# Design review: a minibinder against a Rubrivivax albus DUF4279 protein

The starting design is a helical minibinder of 64 residues, modelled across the strands and neighbouring loops of a DUF4279 domain-containing protein from Rubrivivax albus.

Target sequence: MLRLAGQAPRRCARLSSNVRPHTQMSSAAITEYTSSVALVILGESLDPASITSRLGMEPHESWMRGQLKRVGTNVHQWGGWKRFLPEALKAATVEEQLNYWIEELVPREEPLESIAGSGARCSLDVFVSSDAAWFKLSCEVNRSIAALPVSIEFTFWSSSSAALYLETQHHPSEQGAA

Starting design: MEELYKEIEKDLLEALDNKDDMQSAYDVFDKIYRKYKSKGVDSDVAIKIIKELIKKYDLGGFIQ

Folding the sequences together gives this model.
Amino acid sequence: MLRLAGQAPRRCARLSSNVRPHTQMSSAAITEYTSSVALVILGESLDPASITSRLGMEPHESWMRGQLKRVGTNVHQWGGWKRFLPEALKAATVEEQLNYWIEELVPREEPLESIAGSGARCSLDVFVSSDAAWFKLSCEVNRSIAALPVSIEFTFWSSSSAALYLETQHHPSEQGAA
Amino acid sequence: MEELYKEIEKDLLEALDNKDDMQSAYDVFDKIYRKYKSKGVDSDVAIKIIKELIKKYDLGGFIQ
Repeated sequence: MLRLAGQAPRRCARLSSNVRPHTQMSSAAITEYTSSVALVILGESLDPASITSRLGMEPHESWMRGQLKRVGTNVHQWGGWKRFLPEALKAATVEEQLNYWIEELVPREEPLESIAGSGARCSLDVFVSSDAAWFKLSCEVNRSIAALPVSIEFTFWSSSSAALYLETQHHPSEQGAA
Repeated sequence: MEELYKEIEKDLLEALDNKDDMQSAYDVFDKIYRKYKSKGVDSDVAIKIIKELIKKYDLGGFIQ
């Protein structure tokens, strides 16, 4: 089980390239969704500078408990550290975006385990915006993420959610009919 | 249209200010969306404005 001969020297790089050629989607679904995946770490007494140092990664946003929020006048109740998906991957599929994070976090598993073990919540936050989306997560991606001390949180926002939220409303059609 | 944009902007920023750090900002976006739908705003218009505000304030780094 062990050391299978499968010691392919560039497995990770090849994995990234292999995902794109064969992912079969309807052309409408490929062109209709946008997505991103961010690494989010939250903790009641989290020190963002410590997270940066331990992971060797800079955040795009960070704050201490008690710090003023970026908008408004209230303070953060928890410390936070967030790193966003690179701009170059904004058009990539969800699986490609997750592969980026797997490649970044697998080498950092030990410090990430230590951060999570101290009580911090570590998650990969997946946001998808579409009227209809289809994407596949391969067995290899699932296995790789399961080996990391992170949760995955999916959020779906339908751009045509009128059908979901327009159950009983007469406002626009009644005004138009007048 | 400029008036609607400013109204949604004000509500969104206020709601984000009041959001708990453990709460998803997506709950805020959905609540704002539903508020303006109930006022008769077209769903595609409300969603487009919210997406523009997410981009304007760099909230697209995906939200706590």

The end of the binder's first helix and the following loop meet the target loop from K69 to W78. Binder D17, N18 and K19 form hydrogen bonds there, while D21 bonds to target H76 and the backbone of Q77 and W78. Binder L13 rests on target V71, and binder M22 lies against target L42, W78 and R121. From the second helix, Y26 covers target F127, T155 and W157, with F29 also touching that tryptophan.

All structures and binding outcomes here come from computation, not experiment. Each step edits the parent, the best design so far, and is compared with it. Edited positions always belong to the binder.

## 1. K19→F + Y33→L + L59→A

K19→F + Y33→L + L59→A ranks worse than the parent. Originally, the K19 backbone bonds to target K69, L59 grazes target R70, and Y33 has no consistent partner. The variant cannot be placed reliably, so the loss cannot be traced to one edit.

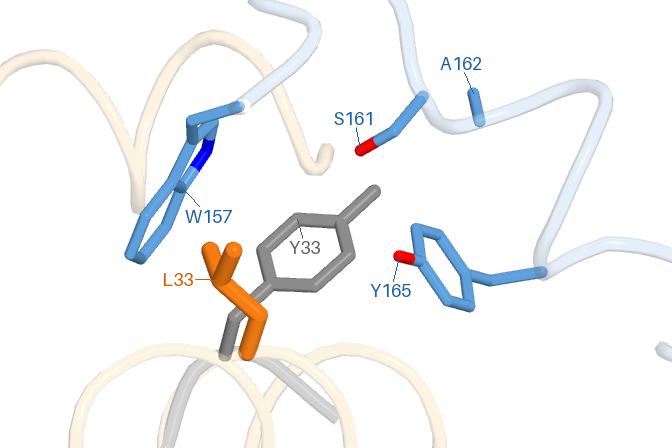
Y33→L near target W157, S161, A162 and Y165, overlaid on the parent's pose, with the old side chain gray, the new one orange and target residues blue. In every panel, a dashed line is a polar contact in that particular model; some don't hold up in repeat predictions, and the text doesn't count them.

## 2. D21→W + Y26→I + G61→V

With D21→W + Y26→I + G61→V, predicted affinity is far lower. No dependable pose emerges. Tryptophan cannot reproduce the hydrogen bonding of the D21 carboxylate, which makes it a plausible cause, although Y26's aromatic packing and G61's light contact with target K82 and F84 are also at stake.

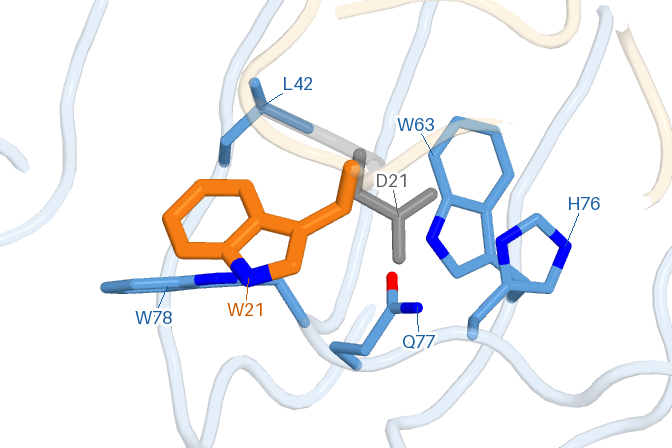
D21→W overlaid on the parent's pose, beside target H76, Q77 and W78.

## 3. K51→Y

K51→Y ranks about level with the parent. The lysine has no lasting target contact, whereas tyrosine reaches target W157, A162 and L166 in a shifted pose. Binder L16 and I63 gain contacts too, but the additions bring no clear benefit and the edit is dropped.

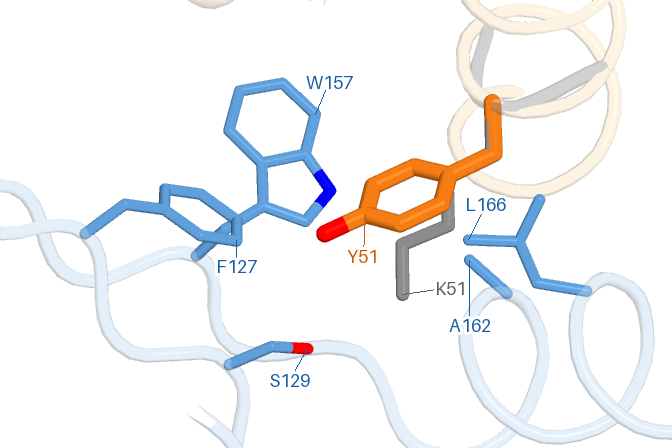
K51→Y near target W157, A162 and L166, with the parent overlaid on the new pose.

## 4. Y26→I + R34→M + S38→Y

Y26→I + R34→M + S38→Y is predicted to be tolerated, without improving on the parent. Isoleucine keeps target F127 and W157 but loses T155 as the pose shifts, and the other two positions stay off the interface. An aliphatic group apparently can serve at 26 here, which points suspicion in step 2 toward the other edits.

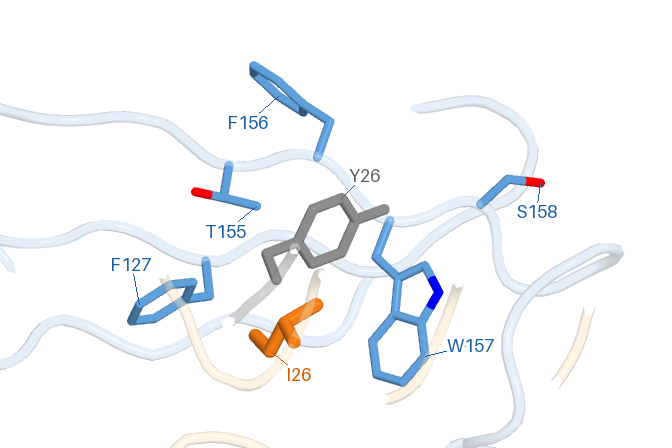
Y26→I beside target F127, T155 and W157.

## 5. L16→K

The single edit L16→K ranks far lower. Leucine only brushes target K69 and V71, yet the variant has no reliable pose. Those slight contacts hardly explain the drop. A positive charge near target K69 may be unfavorable, or the leucine may support the binder's own fold.

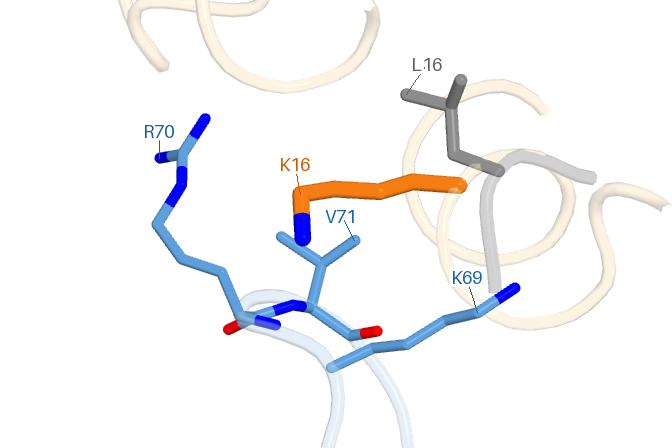
L16→K overlaid on the parent's pose, near target K69, R70 and V71.

## 6. S38→I

S38→I leaves predicted affinity about the same. The pose moves, but neither side chain steadily engages the target, so the added hydrophobic surface appears to have nothing to cover.

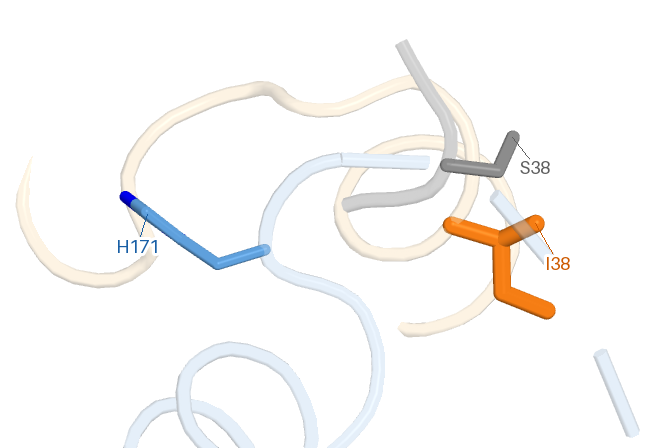
S38→I with target H171.

## 7. L13→K

L13→K makes no real difference to the ranking. Lysine still lies against target V71, presumably using its hydrocarbon stem as leucine uses its branched chain. Binder Y57 also reaches V71 in the adjusted pose.

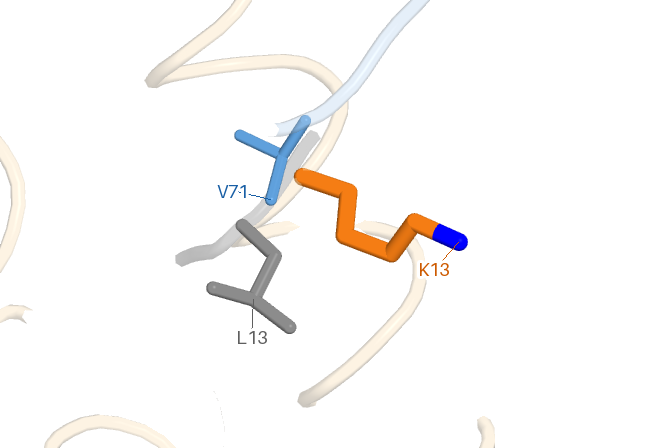
L13→K beside target V71.

## 8. S43→E + Y57→F + G61→S

After S43→E + Y57→F + G61→S, the modelled interaction is about as strong as before. As the pose shifts, position 57 loses its backbone hydrogen bond to target R70 and S61 gains a bond to that residue, possibly an even trade. E43 merely skims target S160, and new bonds from binder D30 and K51 yield no net gain.

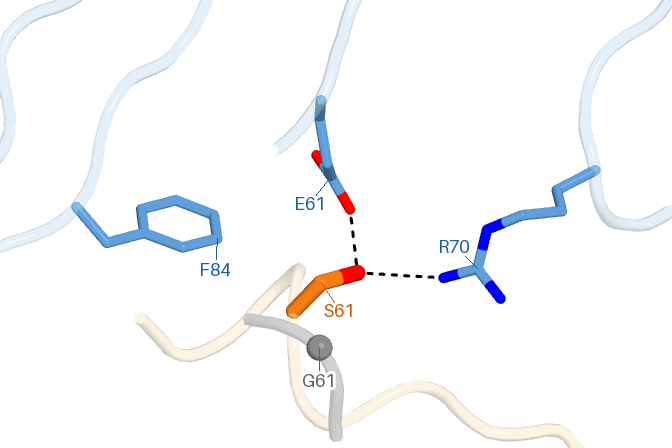
G61→S near target E61, R70 and F84, with the parent overlaid on the new pose.

## 9. D21→P + K37→E + D44→S

D21→P + K37→E + D44→S is predicted to be severely damaging. The variant has no trustworthy placement. Of the replaced residues, only D21 consistently touches the target. Proline removes its carboxylate and constrains the backbone, so disrupted bonding to target H76, Q77 and W78 is the likeliest explanation, though the edit is not isolated.

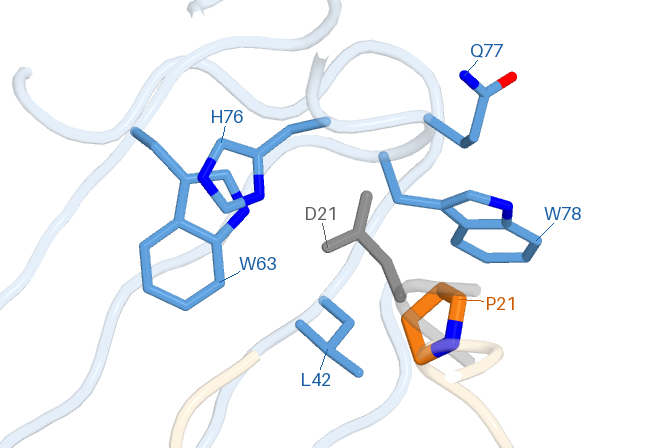
D21→P beside target H76, Q77 and W78.

## 10. Q64→M

Q64→M ranks much like the parent. The terminal glutamine grazes target K82, while methionine grazes target K90 in a shifted pose. Neither appears to contribute much in this setting.

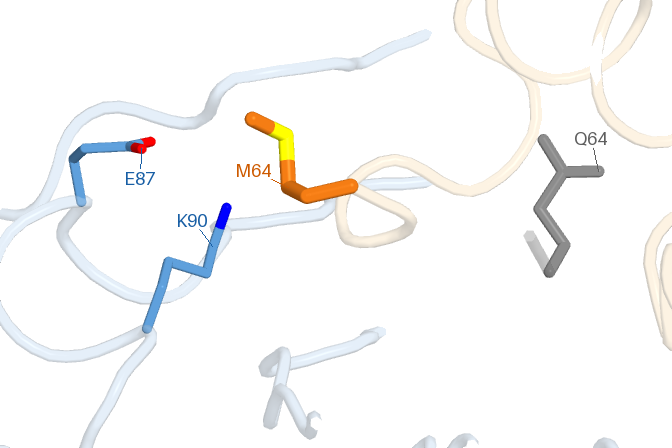
Q64→M near target E87 and K90, with the parent overlaid on the new pose.

## 11. L13→T + D20→M + G61→L

Predicted affinity holds roughly steady with L13→T + D20→M + G61→L. In the altered pose, threonine retains target V71, position 20 loses its faint contact with target Q77 and W78, and L61 settles against target F84. Unlike its neighbour D21, D20 has no hydrogen bond to the target to lose.

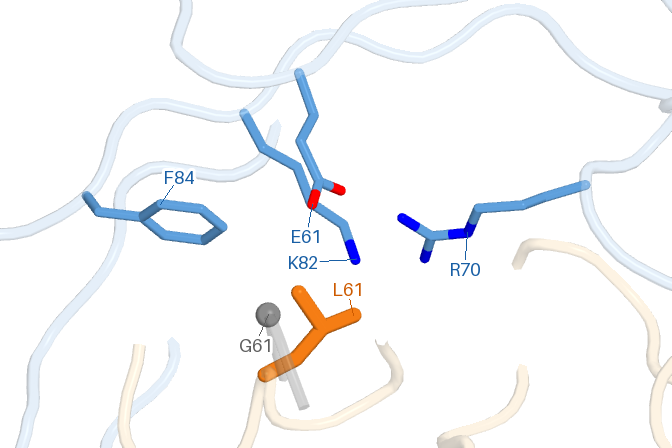
G61→L near target K82 and F84, with the parent overlaid on the new pose.

## 12. D44→E

D44→E is predicted to be neutral. It lengthens the side chain while keeping the charge, and neither version finds a steady partner despite a change in pose. The starting design is still the parent.

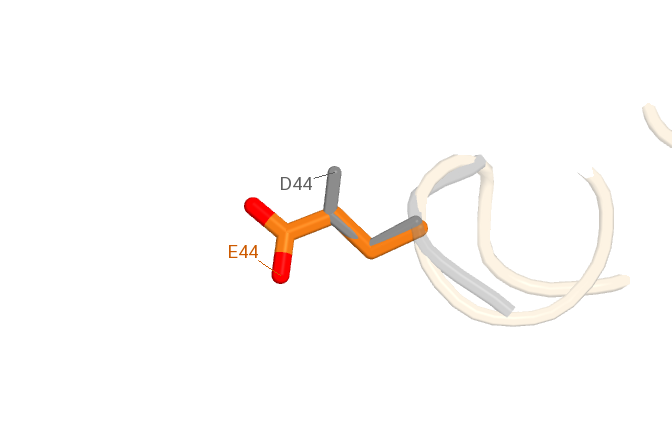
D44→E with the parent overlaid on the new pose and no target residue close enough to draw.

## 13. Y33→Q + D44→K + I47→F

Y33→Q + D44→K + I47→F ranks far better and becomes the parent. Previously these positions offered only a glancing contact between I47 and target S160. Now Q33 hydrogen-bonds to target W157 and the S158 backbone, K44 lies against target S159, and F47 covers target W157, S158 and S159.

The pose shifts, bringing binder K51 and I54 onto W157 and binder I63 onto target F127. Enclosing the large tryptophan ring while giving it a polar partner plausibly explains the gain, but no edit can be credited alone.

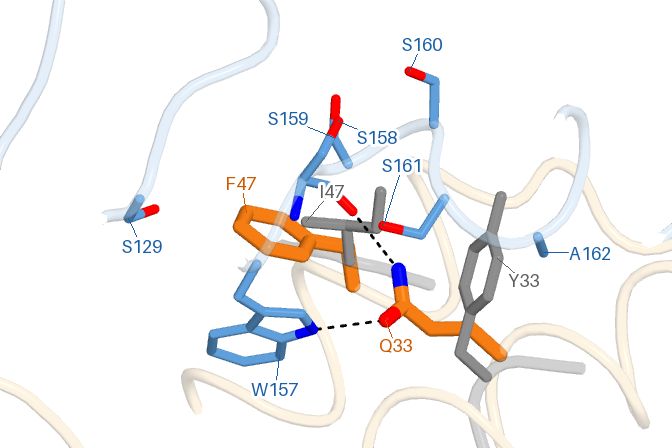
I47→F and Y33→Q beside target W157, S158, S159 and S160.

## 14. F62→Y

With F62→Y the modelled interaction gets stronger, and the edit is carried forward. Phenylalanine lightly touches target K82 and F127, and tyrosine only brushes F127. The benefit seems indirect, since the added hydroxyl has no evident target partner: binder L59 now meets target V71, and binder Q64 bonds to target S36.

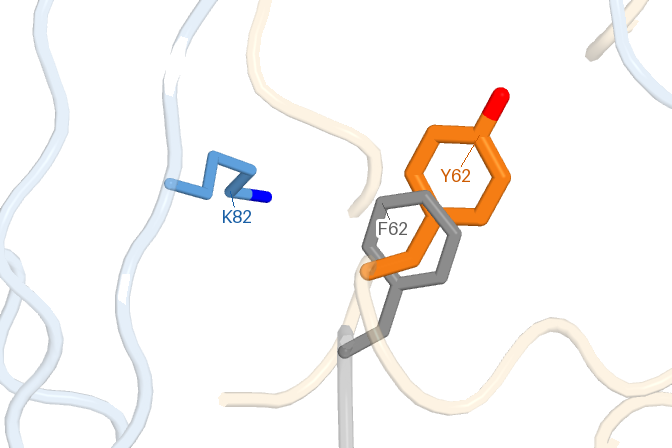
F62→Y near target K82.

## 15. D17→N + K31→Q + Q64→N

D17→N + K31→Q + Q64→N ranks far below the new parent. N17 keeps the aspartate's contacts, and position 31 stays off the interface. Asparagine at 64, one methylene shorter, retains target F84 but loses glutamine's hydrogen bonds to target S36 and K90. The salt bridge from binder D58 to target R70 also goes, as does L59's contact with target V71. Lost reach is a reasonable explanation, though removing the charge at 17 may matter too.

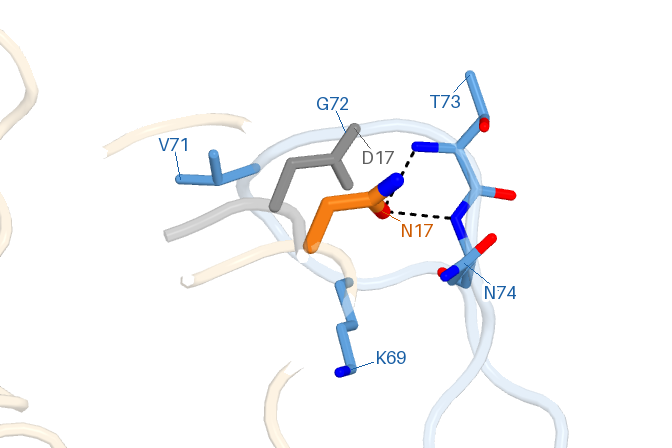
D17→N beside target K69, G72, T73 and N74.

## 16. D30→A + K31→Q + Q64→N

The modelled interaction gets much weaker with D30→A + K31→Q + Q64→N. Position 30 gives up only a marginal contact with target A162. N64 moves to target A38, leaving S36, F84 and K90, while binder D58, L59 and G61 lose contacts. The repeated pattern implicates Q64→N, although K31→Q accompanies it both times.

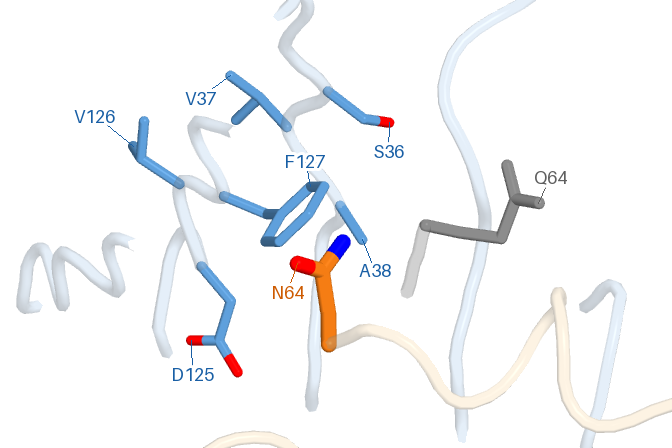
Q64→N near target S36, A38 and F127, with the parent overlaid on the new pose.

## 17. D21→E + Y26→F + I63→L

D21→E + Y26→F + I63→L gives far lower predicted affinity. E21 keeps the aspartate's hydrogen bonds and adds target L42 and W63, F26 retains its partners and adds target F156, and L63 still meets target F127 and W157. The contacts do not explain this result, a reminder that conservative edits need not be harmless.

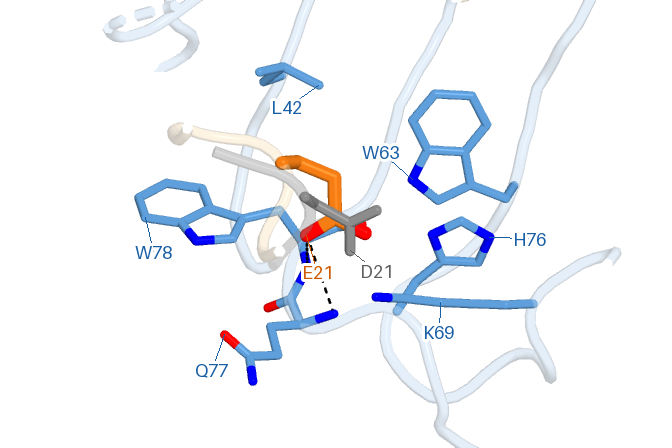
D21→E among target L42, W63, H76, Q77 and W78.

## 18. Y26→A + R34→A + K37→V

Y26→A + R34→A + K37→V ranks much worse. Alanine at 26 keeps target T155 but no longer reaches W157. A34 remains peripheral, and V37 gains target A162. Binder Q33 and S43 add contacts, but K44 loses target S159 and D58 loses its salt bridge. Uncovering part of W157 probably contributes, since the tolerated isoleucine of step 4 still touches it.

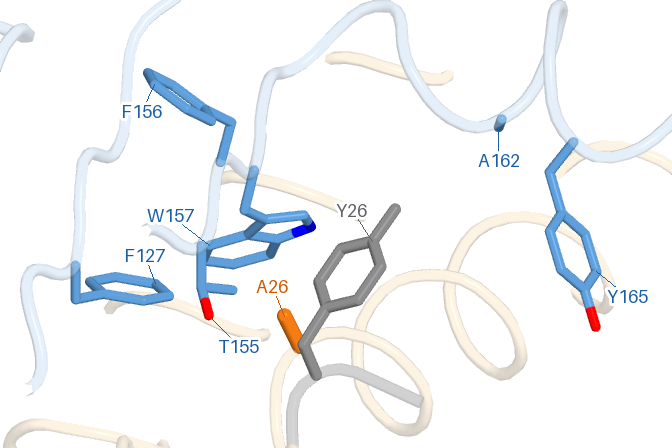
Y26→A near target F127, T155 and W157.

## The final design and what the target favors

The best design comes from step 14. It carries Y33→Q + D44→K + I47→F + F62→Y, ranks far higher than the start and has a confidently predicted interface.

Final design: MEELYKEIEKDLLEALDNKDDMQSAYDVFDKIQRKYKSKGVDSKVAFKIIKELIKKYDLGGYIQ

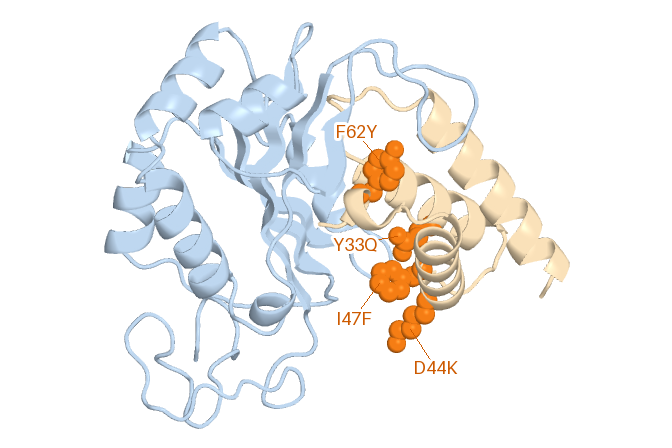
The whole final complex, with the target pale blue, the binder pale orange and side chains that differ from the start as orange spheres.

The predictions favor a binder that surrounds target W157. Binder Y26, F29, F47, I50, I54 and I63 supply bulky hydrophobic surface, joined by K51. Q33 supplies a hydrogen-bonding amide, and K44 meets target S159 through packing and a backbone bond. The residues at 33, 44 and 47 are best kept as a set.

Along the target loop from K69 to W78, the favored designs keep short, hydrogen-bonding aspartates at binder 17 and 21, with hydrophobic L16 and M22 beside them. Toward the binder's C terminus, they have acidic D58 against target R70, tyrosine at 62, and a glutamine at 64 long enough to reach target S36 and K90.

The clearest thing to avoid is lysine at 16. Replacing D21, cutting Y26 to alanine and shortening Q64 also look unfavorable, though each is seen only alongside other edits. Positions 13 and 38 tolerate varied side chains in the starting design, with no predicted gain.